Side-chain changes in an antibody against an archaeal UBC core domain protein

The starting design is an antibody Fv that rests loops from both VH and VL against a UBC core domain-containing protein from Archaea, covering parts of its strands and neighbouring loops. All structures and outcomes here are computed predictions, not laboratory measurements.

Target: MSIPSTKPATEQDLFVENDTHGFEEKTEIEAPKMHSVLVDGWPAKAGVGSFGAFSTRIVIKFDSPHPEYGEEFATKHFMFDESQPGLVRWGHDNATMRIQKILEQ

Starting design: VH: QVQLKESGPGLVAPSQSLSITCTVSGFSLADSNVSWIRQPPGKGLEWLGVIFFSGSTQYNSAFLSRLSISKDNSKSQVFLKMNSLQTDDTAIYYCVRIRYSLLDVWGAGTTVTVSS VL: DVLMTQTPLSLPVSLGDQASISCRSSQSLKFYFLSPFLEWYLQKPGQSPQLLIYKVSNRFSGVPDRFSGSGSGTDFTLKINRVEAEDLGLYYCFQDLQYPDTFGGGTKLEIK

Backbone model:
Amino acid sequence: MSIPSTKPATEQDLFVENDTHGFEEKTEIEAPKMHSVLVDGWPAKAGVGSFGAFSTRIVIKFDSPHPEYGEEFATKHFMFDESQPGLVRWGHDNATMRIQKILEQ
Amino acid sequence: QVQLKESGPGLVAPSQSLSITCTVSGFSLADSNVSWIRQPPGKGLEWLGVIFFSGSTQYNSAFLSRLSISKDNSKSQVFLKMNSLQTDDTAIYYCVRIRYSLLDVWGAGTTVTVSS
Amino acid sequence: DVLMTQTPLSLPVSLGDQASISCRSSQSLKFYFLSPFLEWYLQKPGQSPQLLIYKVSNRFSGVPDRFSGSGSGTDFTLKINRVEAEDLGLYYCFQDLQYPDTFGGGTKLEIK
């Protein structure tokens, strides 16, 4: 069984460059290219960015539905915990995700 | 039971500073985000800013130069300070808990009147 | 800033009526594959606002099923099936897609 190489993700590891795609004219939206990660061990794609003119968010698209979050999760109310590498906090009552960046080989 | 309670000066003269304290109970400020929102008389709600669990803040740019939000986790208090008050700063001021990016619990509000 | 425009400003009803409140945003609230970041709040007379609907159509805990939300893009609607006395007050739509977060101007639901 092959386990991918990972490291705890920093906010910078997950940055996605500003995308000037418009929401104005099109109803179909192609997700920006994001980073391969494990979120609490679950395979996903994740990105941190403004995604155009929007406020900075963390966006997560799970490769298969997560038992708690379903297919996707996004919030602008997040912070990477400085004392715990790869831990993202948001919301209330210890709502967290532990994010590991999958290293390309 | 989650509660937020605002305490402010009531009446303030123009050009002075406003200080409001939000005392919270039933949850920890070390793990929660809090927004400030105001409601001028006969007008709608206006978002002022947020303080994150970490102490980082985000402000409405219309108020950025004169607004400050801070907190003391050990006292369960969030503070709003606004400088250079004018009569159109008269409003009810609310502190509001954010959970899952939702404004889920509101304080009762404190009325601030700016009058000469 | 995202401007949120509500209509009507005042909505007189009789109890038992259906009510419909419109909210339009100055730019699309659609965000990739996610539901729009659009919420509805009710402020009953003499009270603080309370959350009713999030992500366009999801009722918050304890909100009766006579409340429903719909819409997409820039055009959103809150419907109240069979208005009750406890439903009277000020209704606000709200976006948190982009800082600063912004509210609509409000719709007063009141007795004819």

Numbering runs sequentially along each chain. VH sits over target His77, Met79 and the stretch from Arg89 to Asp93, while VL covers target Phe51, Arg57, Val59, Glu72 and Lys76. Each variant is made from, and compared with, the best design so far, called the baseline.

The first variant is VH Arg99→Tyr + VL Asp96→Ile. The arginine lies against target His92 and pairs with Asp93; the aspartate touches target Lys76. The variant is predicted to grip about as firmly as the baseline. The salt bridge goes, but the His92 contact and the backbone hydrogen bonds from VL 96 to target Arg57 and Lys76 survive, which may be enough. Neither mutation is kept.

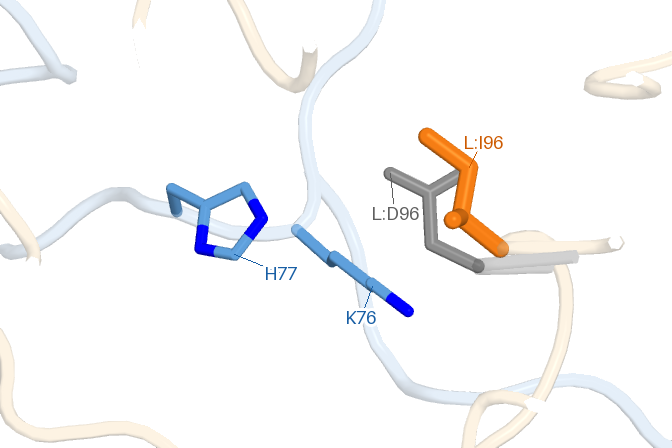
VL Asp96→Ile near target Lys76 and His77, with the old side chain gray, the new one orange and target residues blue. Dashes in these pictures mark polar contacts in a single prediction; a bond that most other predictions lack is treated as absent in the text.

VH Asn33→Lys replaces a residue that only grazes target His77 and Gly91. Predicted binding falls far behind the baseline, and no reliable pose emerges. A long, positive side chain may not fit this spot.

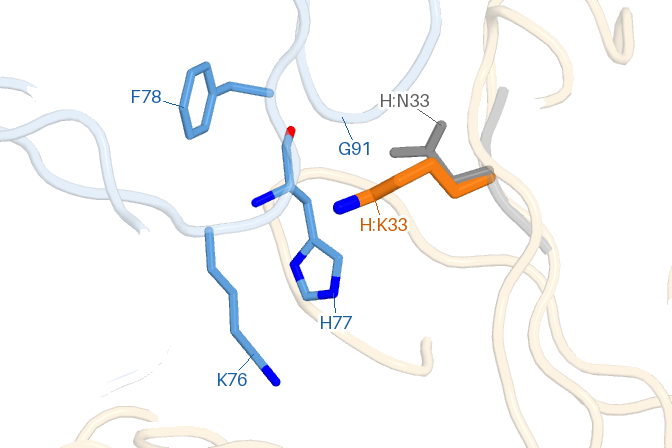
VH Asn33→Lys, laid onto the baseline pose, near target His77 and Gly91.

In VH Tyr100→Arg + VL Phe37→Gln, the tyrosine hydrogen-bonds to target Glu68 and rests on Trp90, while the phenylalanine meets target Arg57. The change is probably neutral and is not kept. The arginine forms a salt bridge with Glu68, perhaps offsetting the lost aromatic contacts; the glutamine finds no steady partner.

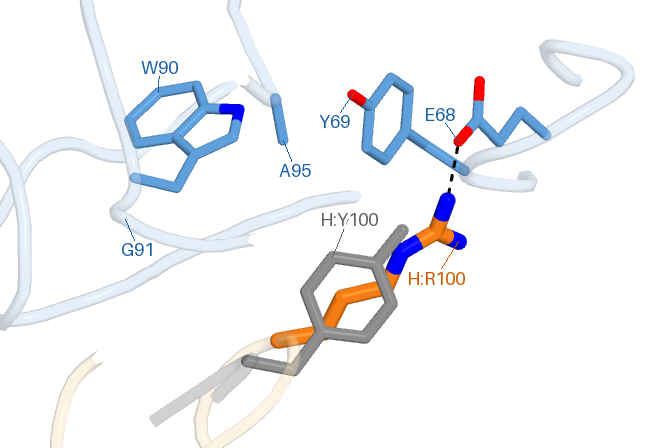
VH Tyr100→Arg near target Glu68, Tyr69 and Trp90.

VL Leu97→Tyr + VL Asp101→Leu changes a leucine whose backbone bonds to target Arg57 and an aspartate paired with target Lys76. The modelled grip is far weaker, with no dependable pose. Leucine cannot form the salt bridge and tyrosine may crowd its surroundings, but their effects cannot be separated.

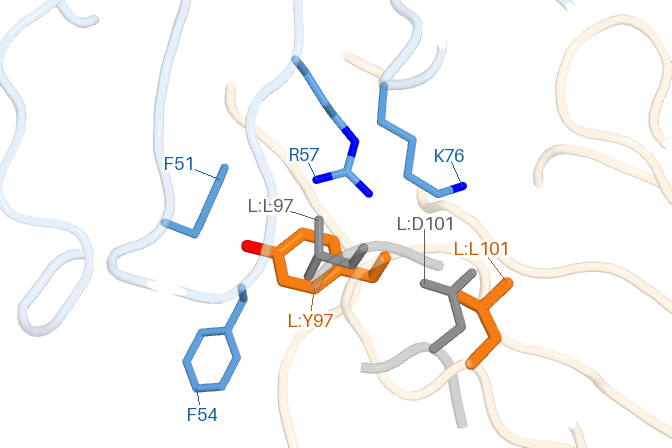
VL Leu97→Tyr + VL Asp101→Leu near target Phe51, Arg57 and Lys76.

VL Phe33→Met removes a ring nestled against target Ala31, Val59, Lys61 and Glu72. Computed binding trails the baseline, and the pose is uncertain. A flexible methionine probably covers this patch less well than a broad, rigid ring.

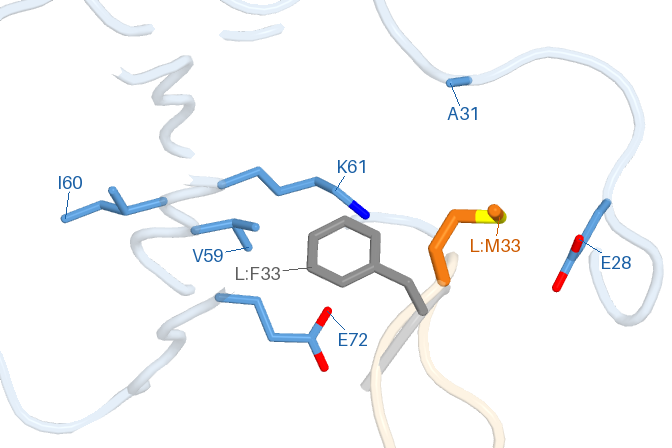
VL Phe33→Met near target Ala31, Val59, Lys61 and Glu72.

In VL Lys30→Pro + VL Tyr99→Arg, the lysine touches target Ile29, while the tyrosine leans on target Lys76 and bonds through its backbone to Ser55. This is probably a much worse binder, and it has no trustworthy pose. Proline may distort its loop, or arginine may be repelled by Lys76.

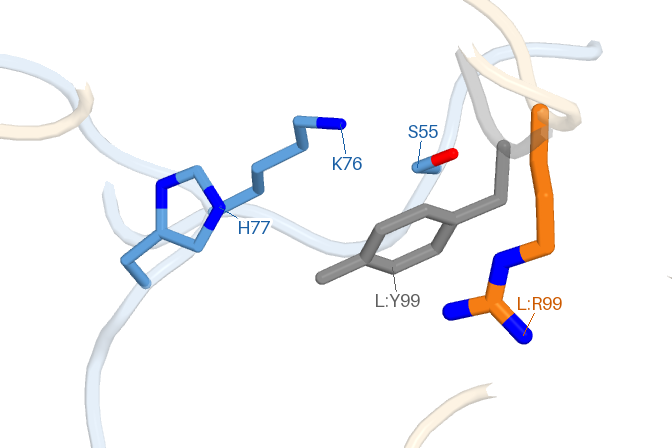
VL Tyr99→Arg, laid onto the baseline pose, near target Ser55 and Lys76.

VH Ser101→Glu lengthens a residue that hydrogen-bonds to target Thr75 and His77. The variant is predicted to hold more firmly and becomes the baseline. Glutamate keeps both bonds and adds packing against both residues, so its reach probably helps. VH Asp31 also gains contacts with target Asp93 and Asn94.

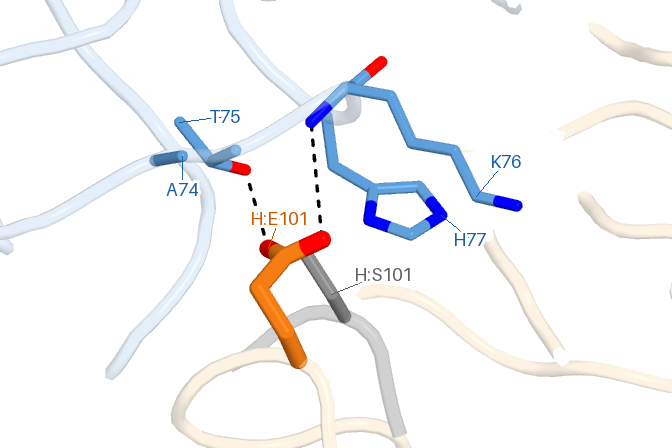
VH Ser101→Glu near target Thr75, Lys76 and His77.

VH Ile98→Glu puts a charge where a nonpolar side chain meets target His77. Predicted binding drops far below the baseline. Glutamate adds a hydrogen bond to His77, but VH Asp31 loses its links to target Arg89 and His92. Partly burying a charge may cost more than one bond repays.

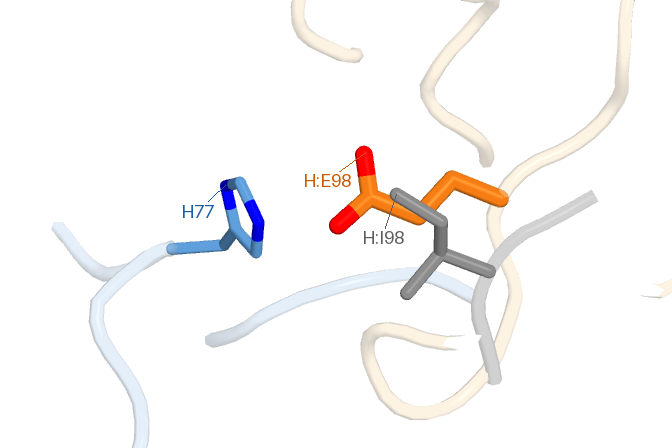
VH Ile98→Glu beside target His77.

VL Leu34→Met + VL Asp101→Tyr alters a leucine lying on target Val59, Glu72 and Ala74, and the aspartate paired with target Lys76. The result is probably a far worse binder. Tyrosine cannot keep the salt bridge, but without a reliable pose the cause remains open.

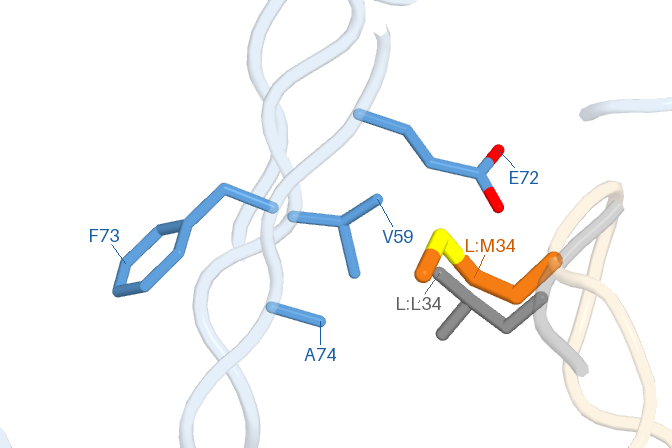
VL Leu34→Met near target Val59, Glu72 and Ala74.

VH Asp31→Gln + VL Leu34→Met changes that leucine again, along with an aspartate that pairs with target Arg89 and contacts His92 through Asn94. The predicted grip is about the same, so the baseline stays. Glutamine trades the salt bridge for a hydrogen bond to Asn94, possibly an even exchange. Methionine still touches target Glu72 and Ala74 and seems tolerated here.

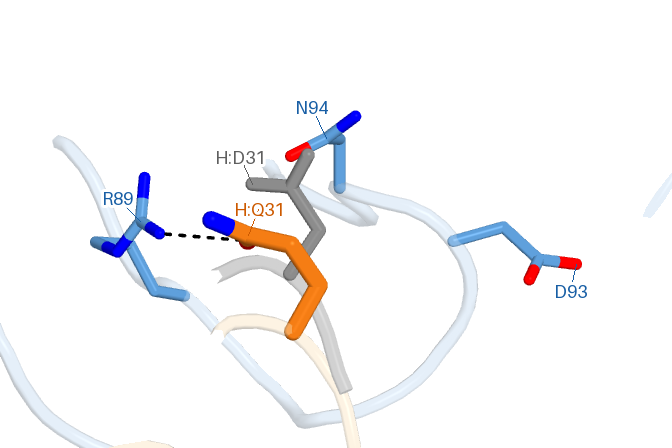
VH Asp31→Gln near target Arg89, Asp93 and Asn94.

VL Phe31→Val + VL Asp101→Tyr shrinks a residue touching target Phe51 and again replaces the partner of target Lys76. Computed binding surpasses the baseline, and both mutations are kept. Valine still meets Phe51, tyrosine lies against Lys76, and VH Phe53 and Ser54 gain contacts with target His77, suggesting that the interface resettles. The same tyrosine fares badly alongside VL Met34, so its effect may depend on context.

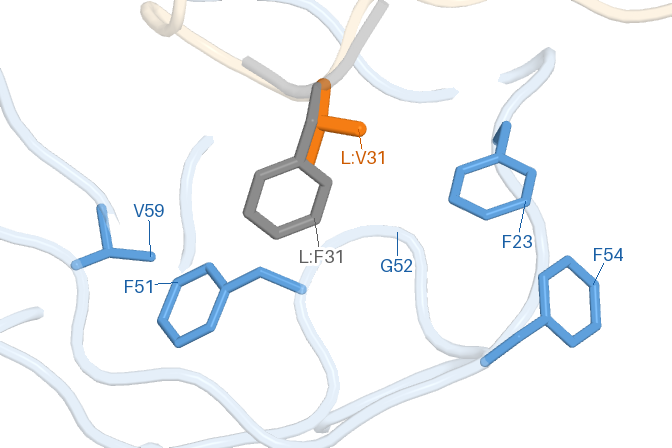
VL Phe31→Val near target Phe23, Phe51 and Val59.

In VH Glu101→Gln + VL Ser35→Asp, the glutamate contacts target Phe73, Thr75 and Lys76, and the serine hydrogen-bonds to target Glu72. This is probably a worse binder. Glutamine keeps most contacts, while aspartate brings a negative charge close to Glu72. Repulsion is a plausible cause, though losing the charge near Lys76 may also matter.

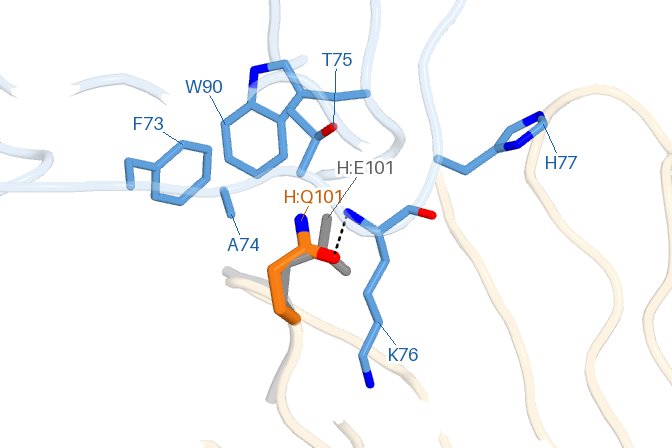
VH Glu101→Gln near target Phe73, Thr75 and Lys76.

VL Leu34→Ala + VL Tyr101→Asp trims the leucine on target Val59, Glu72 and Ala74 and reverts the tyrosine on target Lys76. The expected grip is much weaker, with no settled pose. Since earlier baselines accommodate the aspartate, lost leucine packing is the likelier cause, although it is not tested alone.

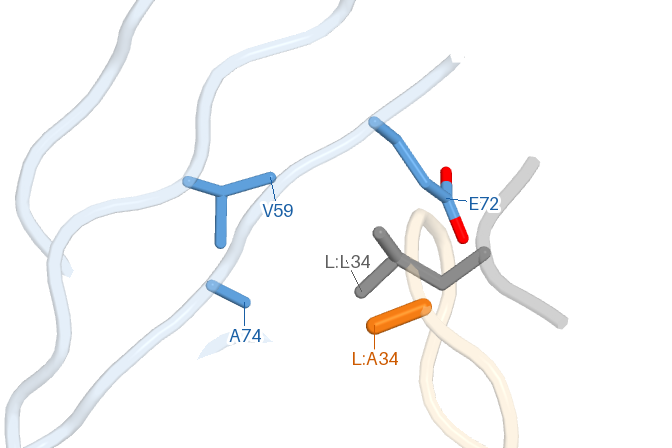
VL Leu34→Ala near target Val59, Glu72 and Ala74.

VL Asp96→Leu replaces a residue that now forms a salt bridge with target Lys76. Modelled binding lags behind the baseline. Leucine makes only backbone bonds, to target Arg57 and Lys76. Isoleucine is tolerated here in the first variant, perhaps because that design still has VL Asp101 to pair with the lysine.

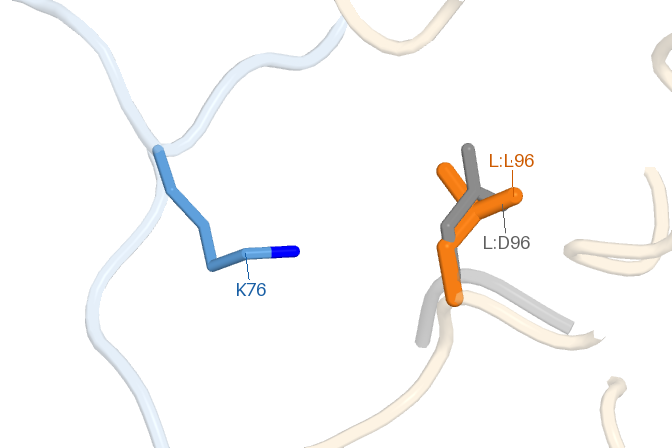
VL Asp96→Leu beside target Lys76.

VL Val31→Ser + VL Tyr32→Leu changes two residues on target Phe51, with the tyrosine also touching target Glu30 through Pro32. The variant probably binds far worse and cannot be placed with confidence. Either mutation could weaken the nonpolar cover over Phe51.

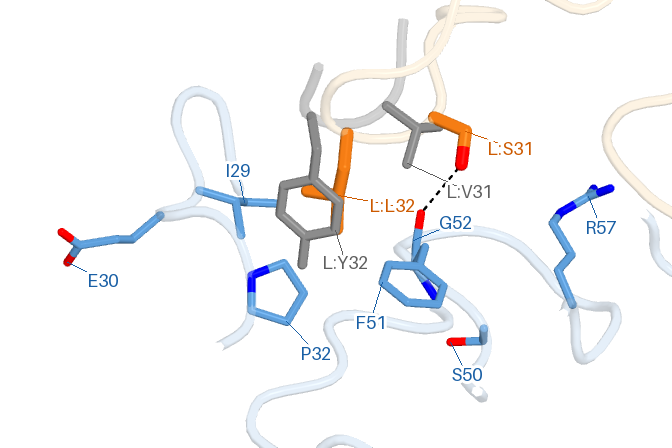
VL Val31→Ser + VL Tyr32→Leu near target Pro32 and Phe51.

In VH Asn33→Asp + VH Arg99→Glu, the asparagine brushes target Trp90 and Gly91, while the arginine bonds to target His92 and pairs with Asp93. The predicted grip is firmer, and both mutations are kept. Glutamate retains the His92 contacts, and aspartate only skims Gly91. The contacts do not explain the gain, since the salt bridge disappears and VH Asp31 sits close to the like-charged target Asp93.

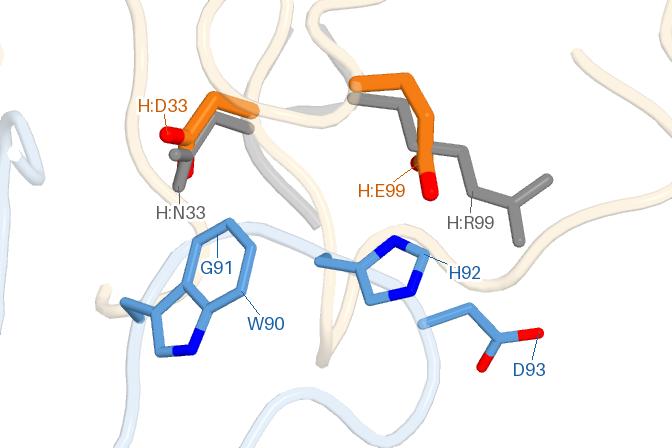
VH Asn33→Asp + VH Arg99→Glu near target Gly91, His92 and Asp93.

This last variant is the best overall and is predicted to bind far better than the start, with a confidently modelled interface. It carries VH Asn33→Asp + VH Arg99→Glu + VH Ser101→Glu + VL Phe31→Val + VL Asp101→Tyr.

Final design: VH: QVQLKESGPGLVAPSQSLSITCTVSGFSLADSDVSWIRQPPGKGLEWLGVIFFSGSTQYNSAFLSRLSISKDNSKSQVFLKMNSLQTDDTAIYYCVRIEYELLDVWGAGTTVTVSS VL: DVLMTQTPLSLPVSLGDQASISCRSSQSLKVYFLSPFLEWYLQKPGQSPQLLIYKVSNRFSGVPDRFSGSGSGTDFTLKINRVEAEDLGLYYCFQDLQYPYTFGGGTKLEIK

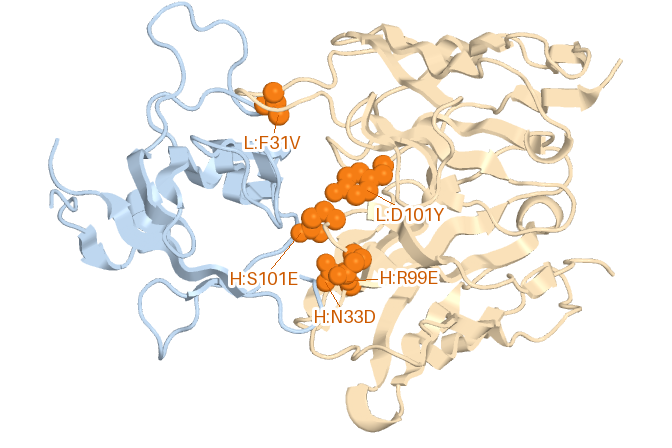
The final complex, with the target pale blue, the binder pale orange and side chains that differ from the start as orange spheres.

Against this target, the predictions favor nonpolar cover over the patch around Phe51 and Val59: a ring at VL 33 and, judging from paired mutations, tyrosine at VL 32 and a leucine-sized residue at VL 34, with valine sufficient at VL 31. Around target Thr75 to His77, they favor glutamate at VH 101, a nonpolar VH 98 and an acidic VL partner for Lys76, supplied in the final design by VL Asp96. Near target Trp90 to His92, the favored design holds aromatic rings at VH 53 and 100 and acids at VH 33 and 99, the acids tested only together.

The predictions argue against lysine at VH 33, glutamate at VH 98 and stripping Lys76 of its remaining salt bridge. Less certainly, they also disfavor an acid at VL 35, where serine hydrogen-bonds to target Glu72.